The starting design was a 122-residue nanobody that sat side-on against SycN, a type III secretion chaperone from Pseudomonas. Its framework, CDR1 and CDR2 lay across a helical stretch of the target, while CDR3 ran along a neighbouring strand. All structures and binding outcomes described here were computed predictions, not measurements.

The target sequence was: MRRAGGMSMDFCTAAVARFCRDLGVAPAHPQEPLLRLELPDADVLQLERLAGQLTLWLEFSVHGAMFERAMQCALRQVYEHQACGCLLRCGLLADDRLVLLAGLDEQGVTEQALHRAYRLLTRVRTEVLAA

The starting binder sequence was: QVQLVESGGGLVQPGGSLRLSCAASGRSLGGYSSLIMAWFRQAPGQGLEAVATIGGSGRVAYYADSVKGRFTISRDNSKNTLYLQMNSLRAEDTAVYYCAALGSGPRFNDYWGQGTLVTVSS

The predicted pose of the binder on its target:
Amino acid sequence: MRRAGGMSMDFCTAAVARFCRDLGVAPAHPQEPLLRLELPDADVLQLERLAGQLTLWLEFSVHGAMFERAMQCALRQVYEHQACGCLLRCGLLADDRLVLLAGLDEQGVTEQALHRAYRLLTRVRTEVLAA
Amino acid sequence: QVQLVESGGGLVQPGGSLRLSCAASGRSLGGYSSLIMAWFRQAPGQGLEAVATIGGSGRVAYYADSVKGRFTISRDNSKNTLYLQMNSLRAEDTAVYYCAALGSGPRFNDYWGQGTLVTVSS
């Protein structure tokens, strides 16, 4: 499918820029295919545009004693959210860091869809940390 | 990427035993021993239940109360295989059993098997 021509910022970049402002961050180059945003409590949010998808990656720490239980909870959440409007996945970064991912079709990205995906990620993070 | 394949399911009488296996193949950052692995099950009309969880070193982190003393999770890192020994089986253990893993990587690293059916019935 063709993108509308012209020099204006595309809808995805504009939606990302507005979403980041609402979070209290302002990336210098919101058009970049990978944005990394530092959040409170050493959380990290990344937004990646690749192959027609926009993926939100939320990274957070899990206390080492709870790590396997947190992973179990994350896996269950991924399974139970298979039917949601965005693809929820999870992963393990090095030592005591979990990542949750929500994927959106780039063509359907709006500021509202970004906020909905972010709220899902933060809700699942809360449940994983309470496990 | 890692593929997980369960085997060992089937029909068994109450009080019987069954051993499930989950073979892992493919490539994972950090290798098989970096994976945190778990068994889940889903009975007809029920939600997904966590059965047991084991860390990369072989340390068991969790058993569901309903299976404690009857089921044993273990892993053999030299064979890239996860096991669930199920003893003293009951009708309520009837379910599809799923092997799952979470590993290291720059992207999503949740891995799921296709499931293996265990039926406990006379």
């Amino acid at each position: 499918m063709r993108r509308a021509g012209g020099m204006s910022m595309d809808f995805c970049t504009a939606a990302v820029a507005r979403f980041c402002r609402d979070l209290g961050v302002a990336p210098a180059h919101p058009q970049e295919p990978l944005l990394r945003l530092e959040l409170p409590d050493a959380d990290v949010l990344q937004l990646e545009r690749l192959a027609g998808q926009l993926t939100l990656w939320l990274e957070f720490s899990v206390h080492g004693a709870m790590f396997e239980r947190a992973m179990q909870c994350a896996l269950r959440q991924v399974y139970e959210h298979q039917a949601c409007g965005c693809l929820l996945r999870c992963g393990l970064l090095a030592d005591d860091r979990l990542v949750l991912l929500a994927g959106l079709d780039e063509q359907g990205v709006t500021e509202q869809a970004l906020h909905r995906a972010y709220r899902l990620l933060t809700r699942v993070r809360t449940e994983v940390l309470a496990a | 990427q890692v593929q997980l394949v369960e085997s060992g399911g089937g029909l068994v009488q109450p009080g019987g035993s069954l051993r499930l296996s989950c073979a892992a193949s493919g490539r994972s950052l950090g290798g098989y021993s970096s994976l945190i692995m778990a068994w889940f099950r889903q009975a007809p009309g029920q939600g997904l239940e966590a059965v047991a969880t084991i860390g990369g070193s072989g340390r068991v982190a969790y058993y569901a109360d309903s299976v404690k003393g009857r089921f044993t999770i273990s892993r053999d890192n030299s064979k890239n295989t996860l096991y669930l020994q199920m003893n003293s089986l009951r009708a309520e253990d009837t379910a599809v059993y799923y092997c799952a893993a979470l590993g290291s990587g720059p992207r999503f690293n949740d891995y799921w098997g296709q499931g293996t059916l265990v039926t406990v019935s006379s």

Residues are numbered sequentially along each chain, not by an antibody scheme. Binder Phe40, Leu48 and Trp112 together covered target Gln72, Leu75, Arg76 and Tyr79, and the CDR3 backbone hydrogen-bonded to that of target Cys90 and Leu92. Each step made one substitution in the parent, the best design up to that point, and was compared with it.

The first step, F108D, replaced a CDR3 phenylalanine that rested against target Arg89 and Leu101. The variant ranked far worse and could not be placed reliably on the target. Aspartate might have paired with the arginine, but losing the ring and bringing a charge to a largely nonpolar surface probably cost much more.

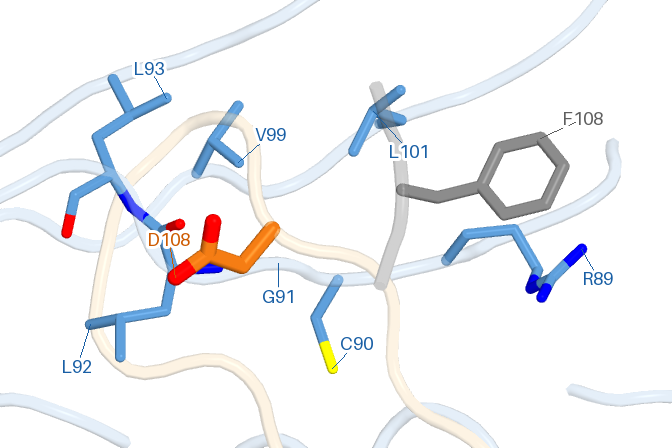
F108D is overlaid on the parent's pose, with the old side chain in gray, the new one in orange, and target residues including Arg89, Leu92 and Leu101 in blue. In every panel, a dashed line is a polar contact in that particular model; the text follows the consensus of the predictions, so the two can differ.

A101E changed a CDR3 alanine that only grazed target Leu75. It ranked about level with the parent, which was retained. The glutamate found no stable partner, and the binder shifted, its Ile36 leaving target Phe67 and Glu68 for Leu92. Gains and losses may have cancelled.

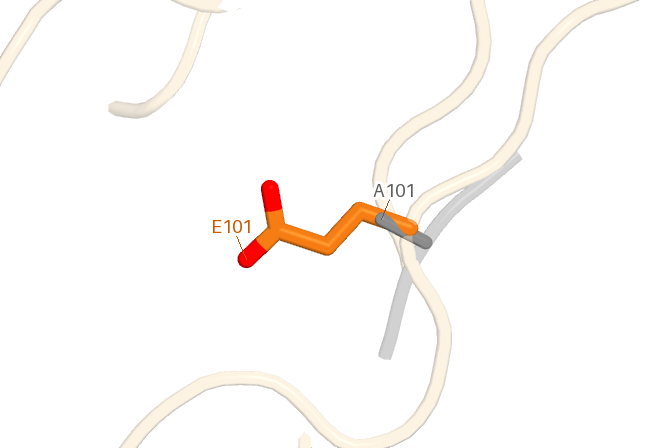
A101E is shown with the parent overlaid on the new pose and no target residue near enough to draw.

In CDR2, A61Y put tyrosine in place of an alanine lying against target Glu68. This design ranked worse. No dependable pose emerged, so the idea that the ring was too bulky remained an inference.

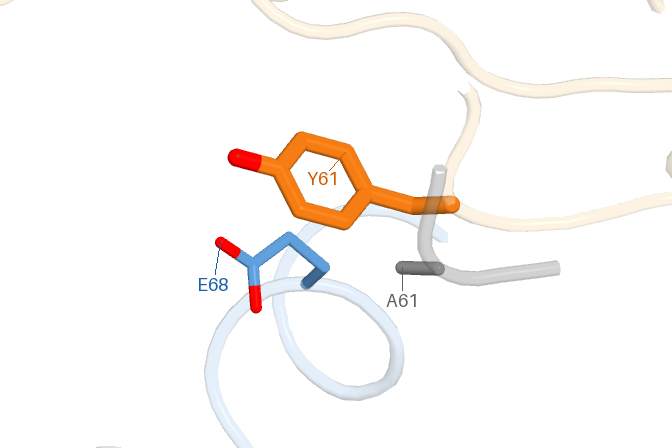
A61Y is shown beside target Glu68.

A101D returned to the alanine at the edge of target Leu75. The result ranked far worse, and its placement was uncertain. Aspartate holds its charge closer to the backbone than the tolerated glutamate and may have disturbed the loop, although no contacts established this.

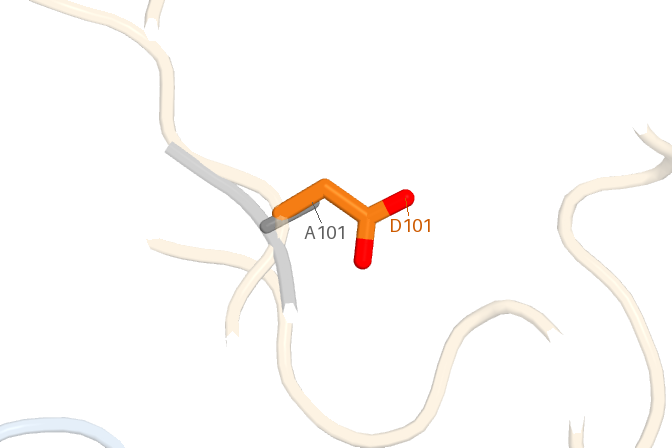
A101D is overlaid on the parent's pose, with no target residue near enough to draw.

L102M altered a CDR3 leucine seated between helix and strand, against target Met71, Leu75, Cys90 and Gly91. It ranked better and became the parent. Methionine kept those contacts and also reached target Leu92, suggesting that a longer, more flexible nonpolar chain fitted this groove more fully.

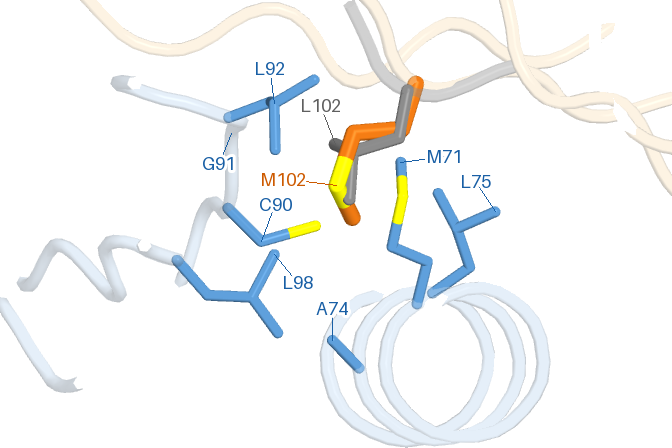
L102M is shown among target residues including Met71, Leu75, Cys90, Gly91 and Leu92.

Nearby, A100I replaced an alanine in marginal contact with target Leu75. The substitution ranked far worse, leaving no trustworthy pose. A branched side chain at the base of CDR3 may have crowded either the helix or the binder's own residues.

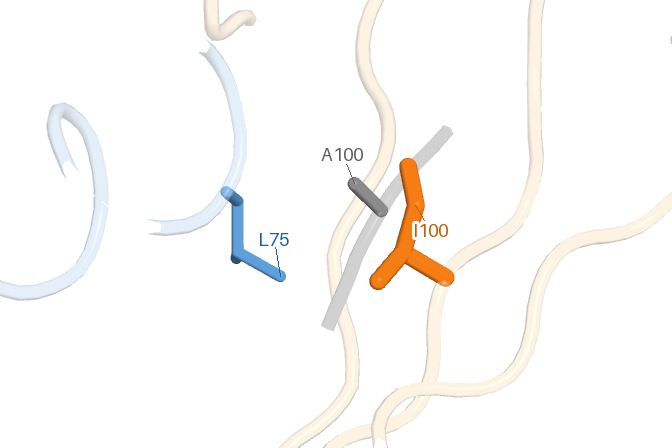
A100I is shown beside target Leu75.

Y62F removed the hydroxyl from a CDR2 tyrosine that leaned on target Gln72. The variant ranked worse. Phenylalanine still met Gln72 and also touched target Arg69, so the contacts did not explain the decline.

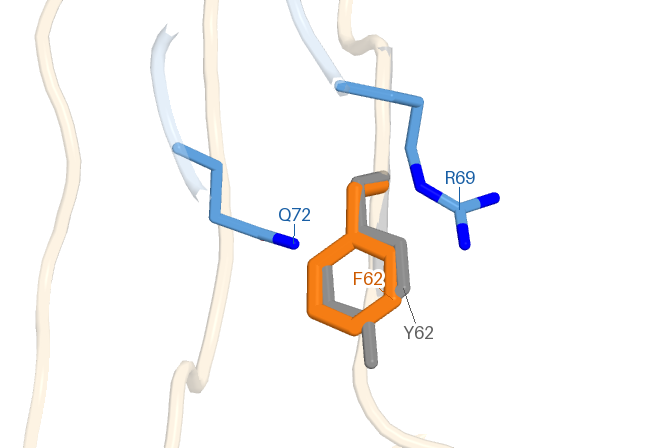
Y62F is shown with target Arg69 and Gln72.

R59M exchanged a CDR2 arginine that formed a salt bridge with target Glu68. The ranking was essentially unchanged, and arginine stayed. Methionine made no lasting contact, implying that the bridge contributed little, as is common for ion pairs exposed to water.

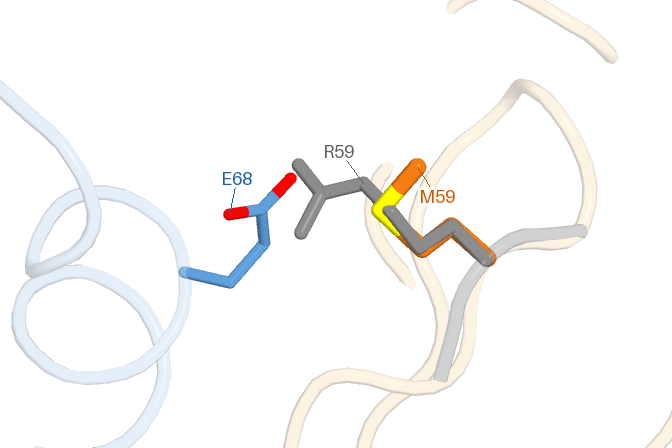
R59M is shown with target Glu68.

D110S replaced a CDR3 aspartate that was salt-bridged to target Arg89 and hydrogen-bonded to both Arg89 and Cys90. This design ranked far better and was carried forward with L102M. Serine lost the Arg89 contacts but still lay against Cys90 and bonded to its backbone. Elsewhere, binder Phe108 gained target Gly91 and Leu92, and binder Leu48 gained a backbone hydrogen bond to target Arg76, while some helix contacts of binder Phe40, Gln42 and Thr53 disappeared. The small neutral residue plausibly let CDR3 settle more favorably on the strand.

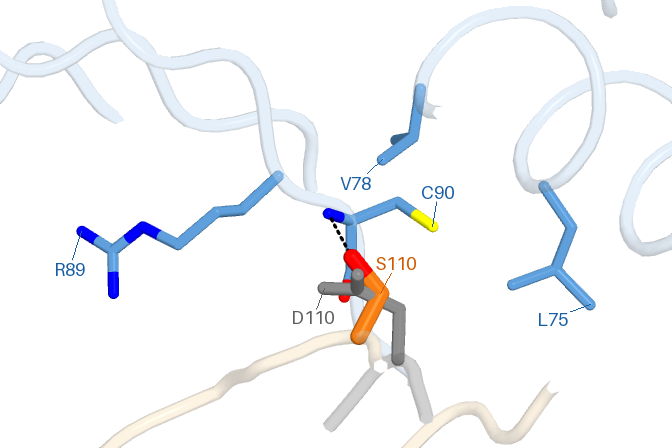
D110S is shown with target Leu75, Val78, Arg89 and Cys90.

N109K changed the adjacent asparagine, which brushed target Arg89 and Cys90. It ranked worse than the new parent. The lysine lay close to Arg89, making repulsion between positive charges the likely cause.

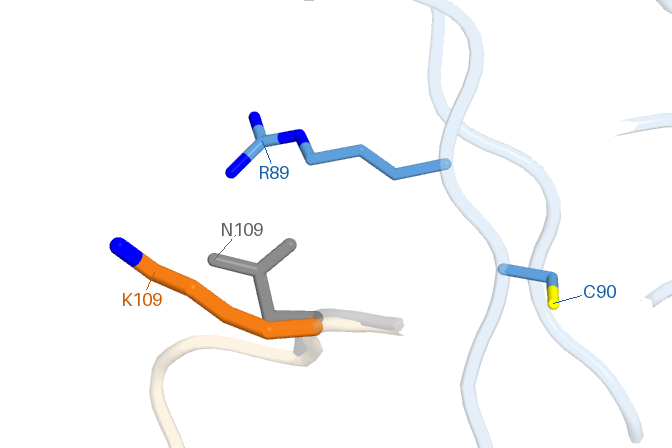
N109K is shown with target Arg89 and Cys90.

T53V swapped a hydroxyl for a methyl group on a CDR2 threonine that contacted target Met71. The outcome ranked far worse. Valine only skimmed target Glu68, Met71 and Gln72, and added CDR3 contacts did not compensate. Since the two residues are similar in shape, the hydroxyl probably mattered in this partly polar setting.

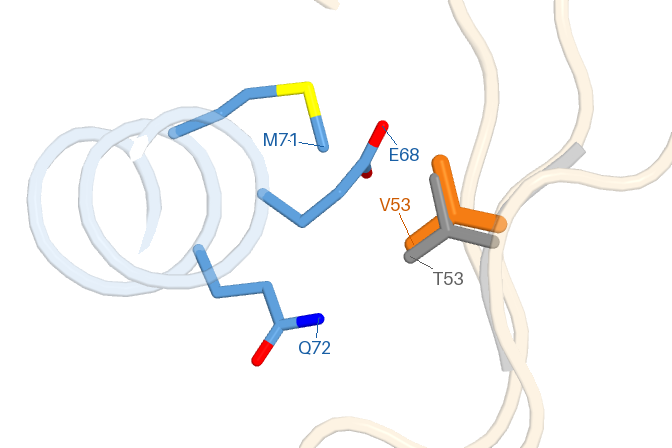
T53V is shown with target Glu68, Met71 and Gln72.

S104M lengthened a CDR3 serine that rested on target Leu92. The two designs ranked alike, and serine was kept. Methionine touched only the same leucine, so its extra length apparently added little.

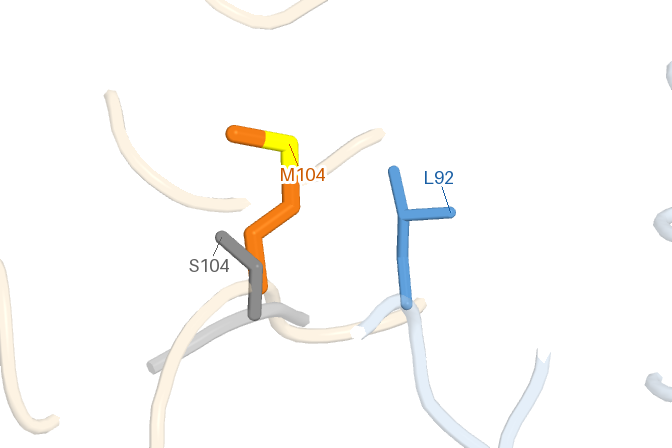
S104M is shown beside target Leu92.

N109S revisited the asparagine loosely adjoining target Arg89 and Cys90. It ranked about the same and was not adopted. Serine made only glancing contact with those residues and Gly91, although binder Ser110 regained a backbone-to-backbone bond with Cys90. This position seemed to accept either small neutral side chain.

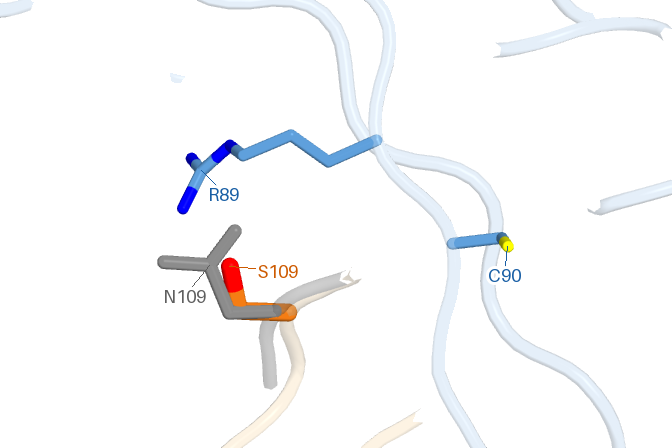
N109S is shown with target Arg89 and Cys90.

In CDR1, I36R replaced an isoleucine lying on target Met71. The variant ranked worse. The binder adopted a different pose in which arginine had no consistent partner, perhaps because its charge suited the nonpolar surface around Met71 poorly.

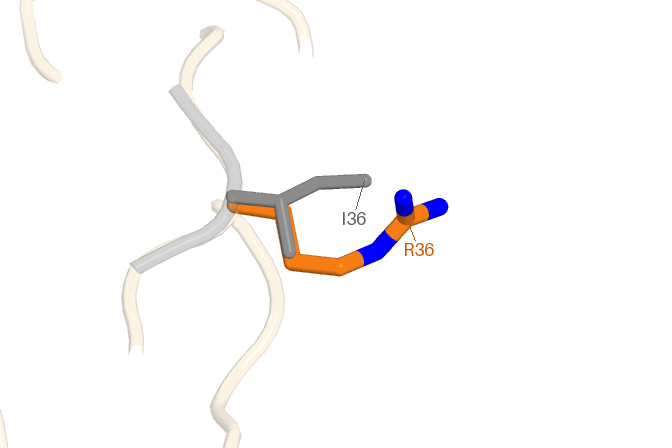
I36R is shown with the parent overlaid on the new pose and no target residue near enough to draw.

I36Y changed the same isoleucine against target Met71. This substitution ranked better and was incorporated into the parent. Tyrosine lay across target Glu68, Met71 and Leu75 and hydrogen-bonded to Glu68. Binder Thr53 and Ala100 also gained packing against the helix, and Ser110 recovered its backbone pairing with target Cys90. The ring probably extended the nonpolar contact while presenting its hydroxyl to the acidic edge.

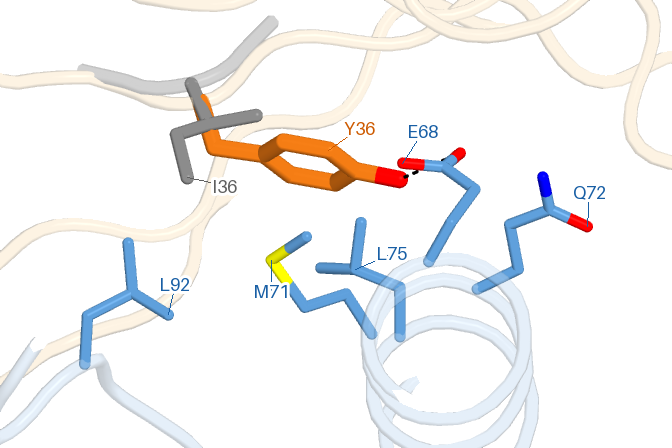
I36Y is shown with target Glu68, Met71, Gln72, Leu75 and Leu92.

Y62F was then made in this parent, where the tyrosine touched both target Glu68 and Gln72. It ranked on a par with the parent, and tyrosine remained. Phenylalanine preserved both contacts. Given the earlier decline, the value of the hydroxyl appeared to depend on the surrounding interface.

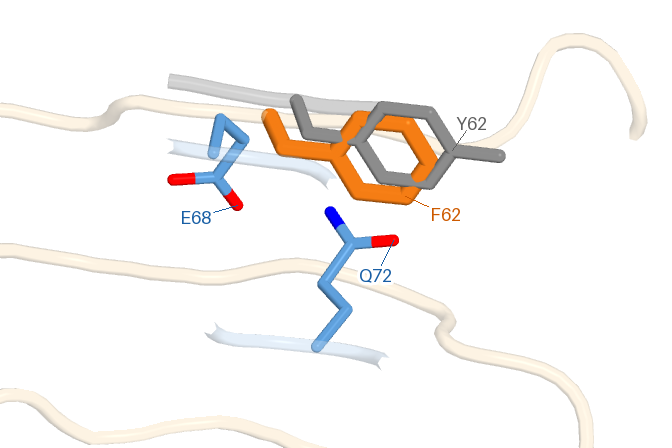
Y62F is shown with target Glu68 and Gln72.

The best design overall combined I36Y, L102M and D110S. It ranked far better than the starting design, and its interface was predicted with confidence.

Its sequence was: QVQLVESGGGLVQPGGSLRLSCAASGRSLGGYSSLYMAWFRQAPGQGLEAVATIGGSGRVAYYADSVKGRFTISRDNSKNTLYLQMNSLRAEDTAVYYCAAMGSGPRFNSYWGQGTLVTVSS

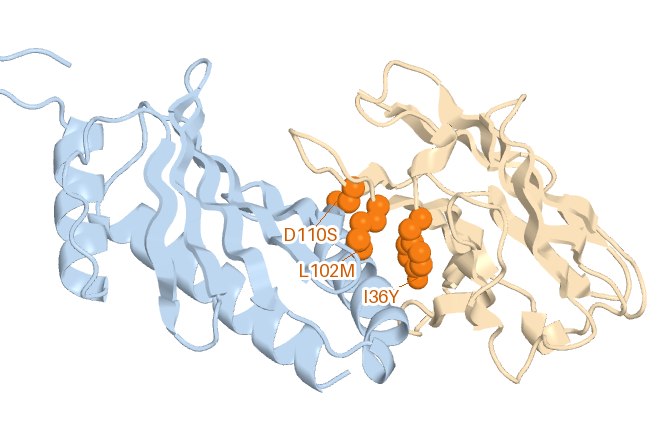
The final complex is shown with the target in pale blue, the binder in pale orange, and the side chains of I36Y, L102M and D110S as orange spheres.

Taken together, the predictions favored a binder that covered the nonpolar surface between the helix and strands of SycN and hydrogen-bonded along its borders. On the binder, this meant a flexible hydrophobic methionine at 102, an aromatic ring at 108 against target Trp57, Leu92, Leu93, Val99 and Leu101, and a small neutral serine at 110, with the backbones of Gly103 and Ser110 paired to the target strand. Along the helix, the preferred residues were tyrosine at 36 and threonine at 53, both ultimately bonded to target Glu68, with tyrosine the safer choice at 62. Framework Phe40, Leu48, Tyr98 and Trp112 covered the helix from target Gln72 to Tyr79, although they were never varied.

The predictions disfavored bulky replacements for binder Ala61 and Ala100, aspartate at 101 or 108, valine at 53, and positive charge at 36 or 109. The salt bridges from binder positions 59 and 110 were dispensable, so predicted binding appeared to depend more on close nonpolar fit and well-placed hydroxyl groups than on those charge pairs.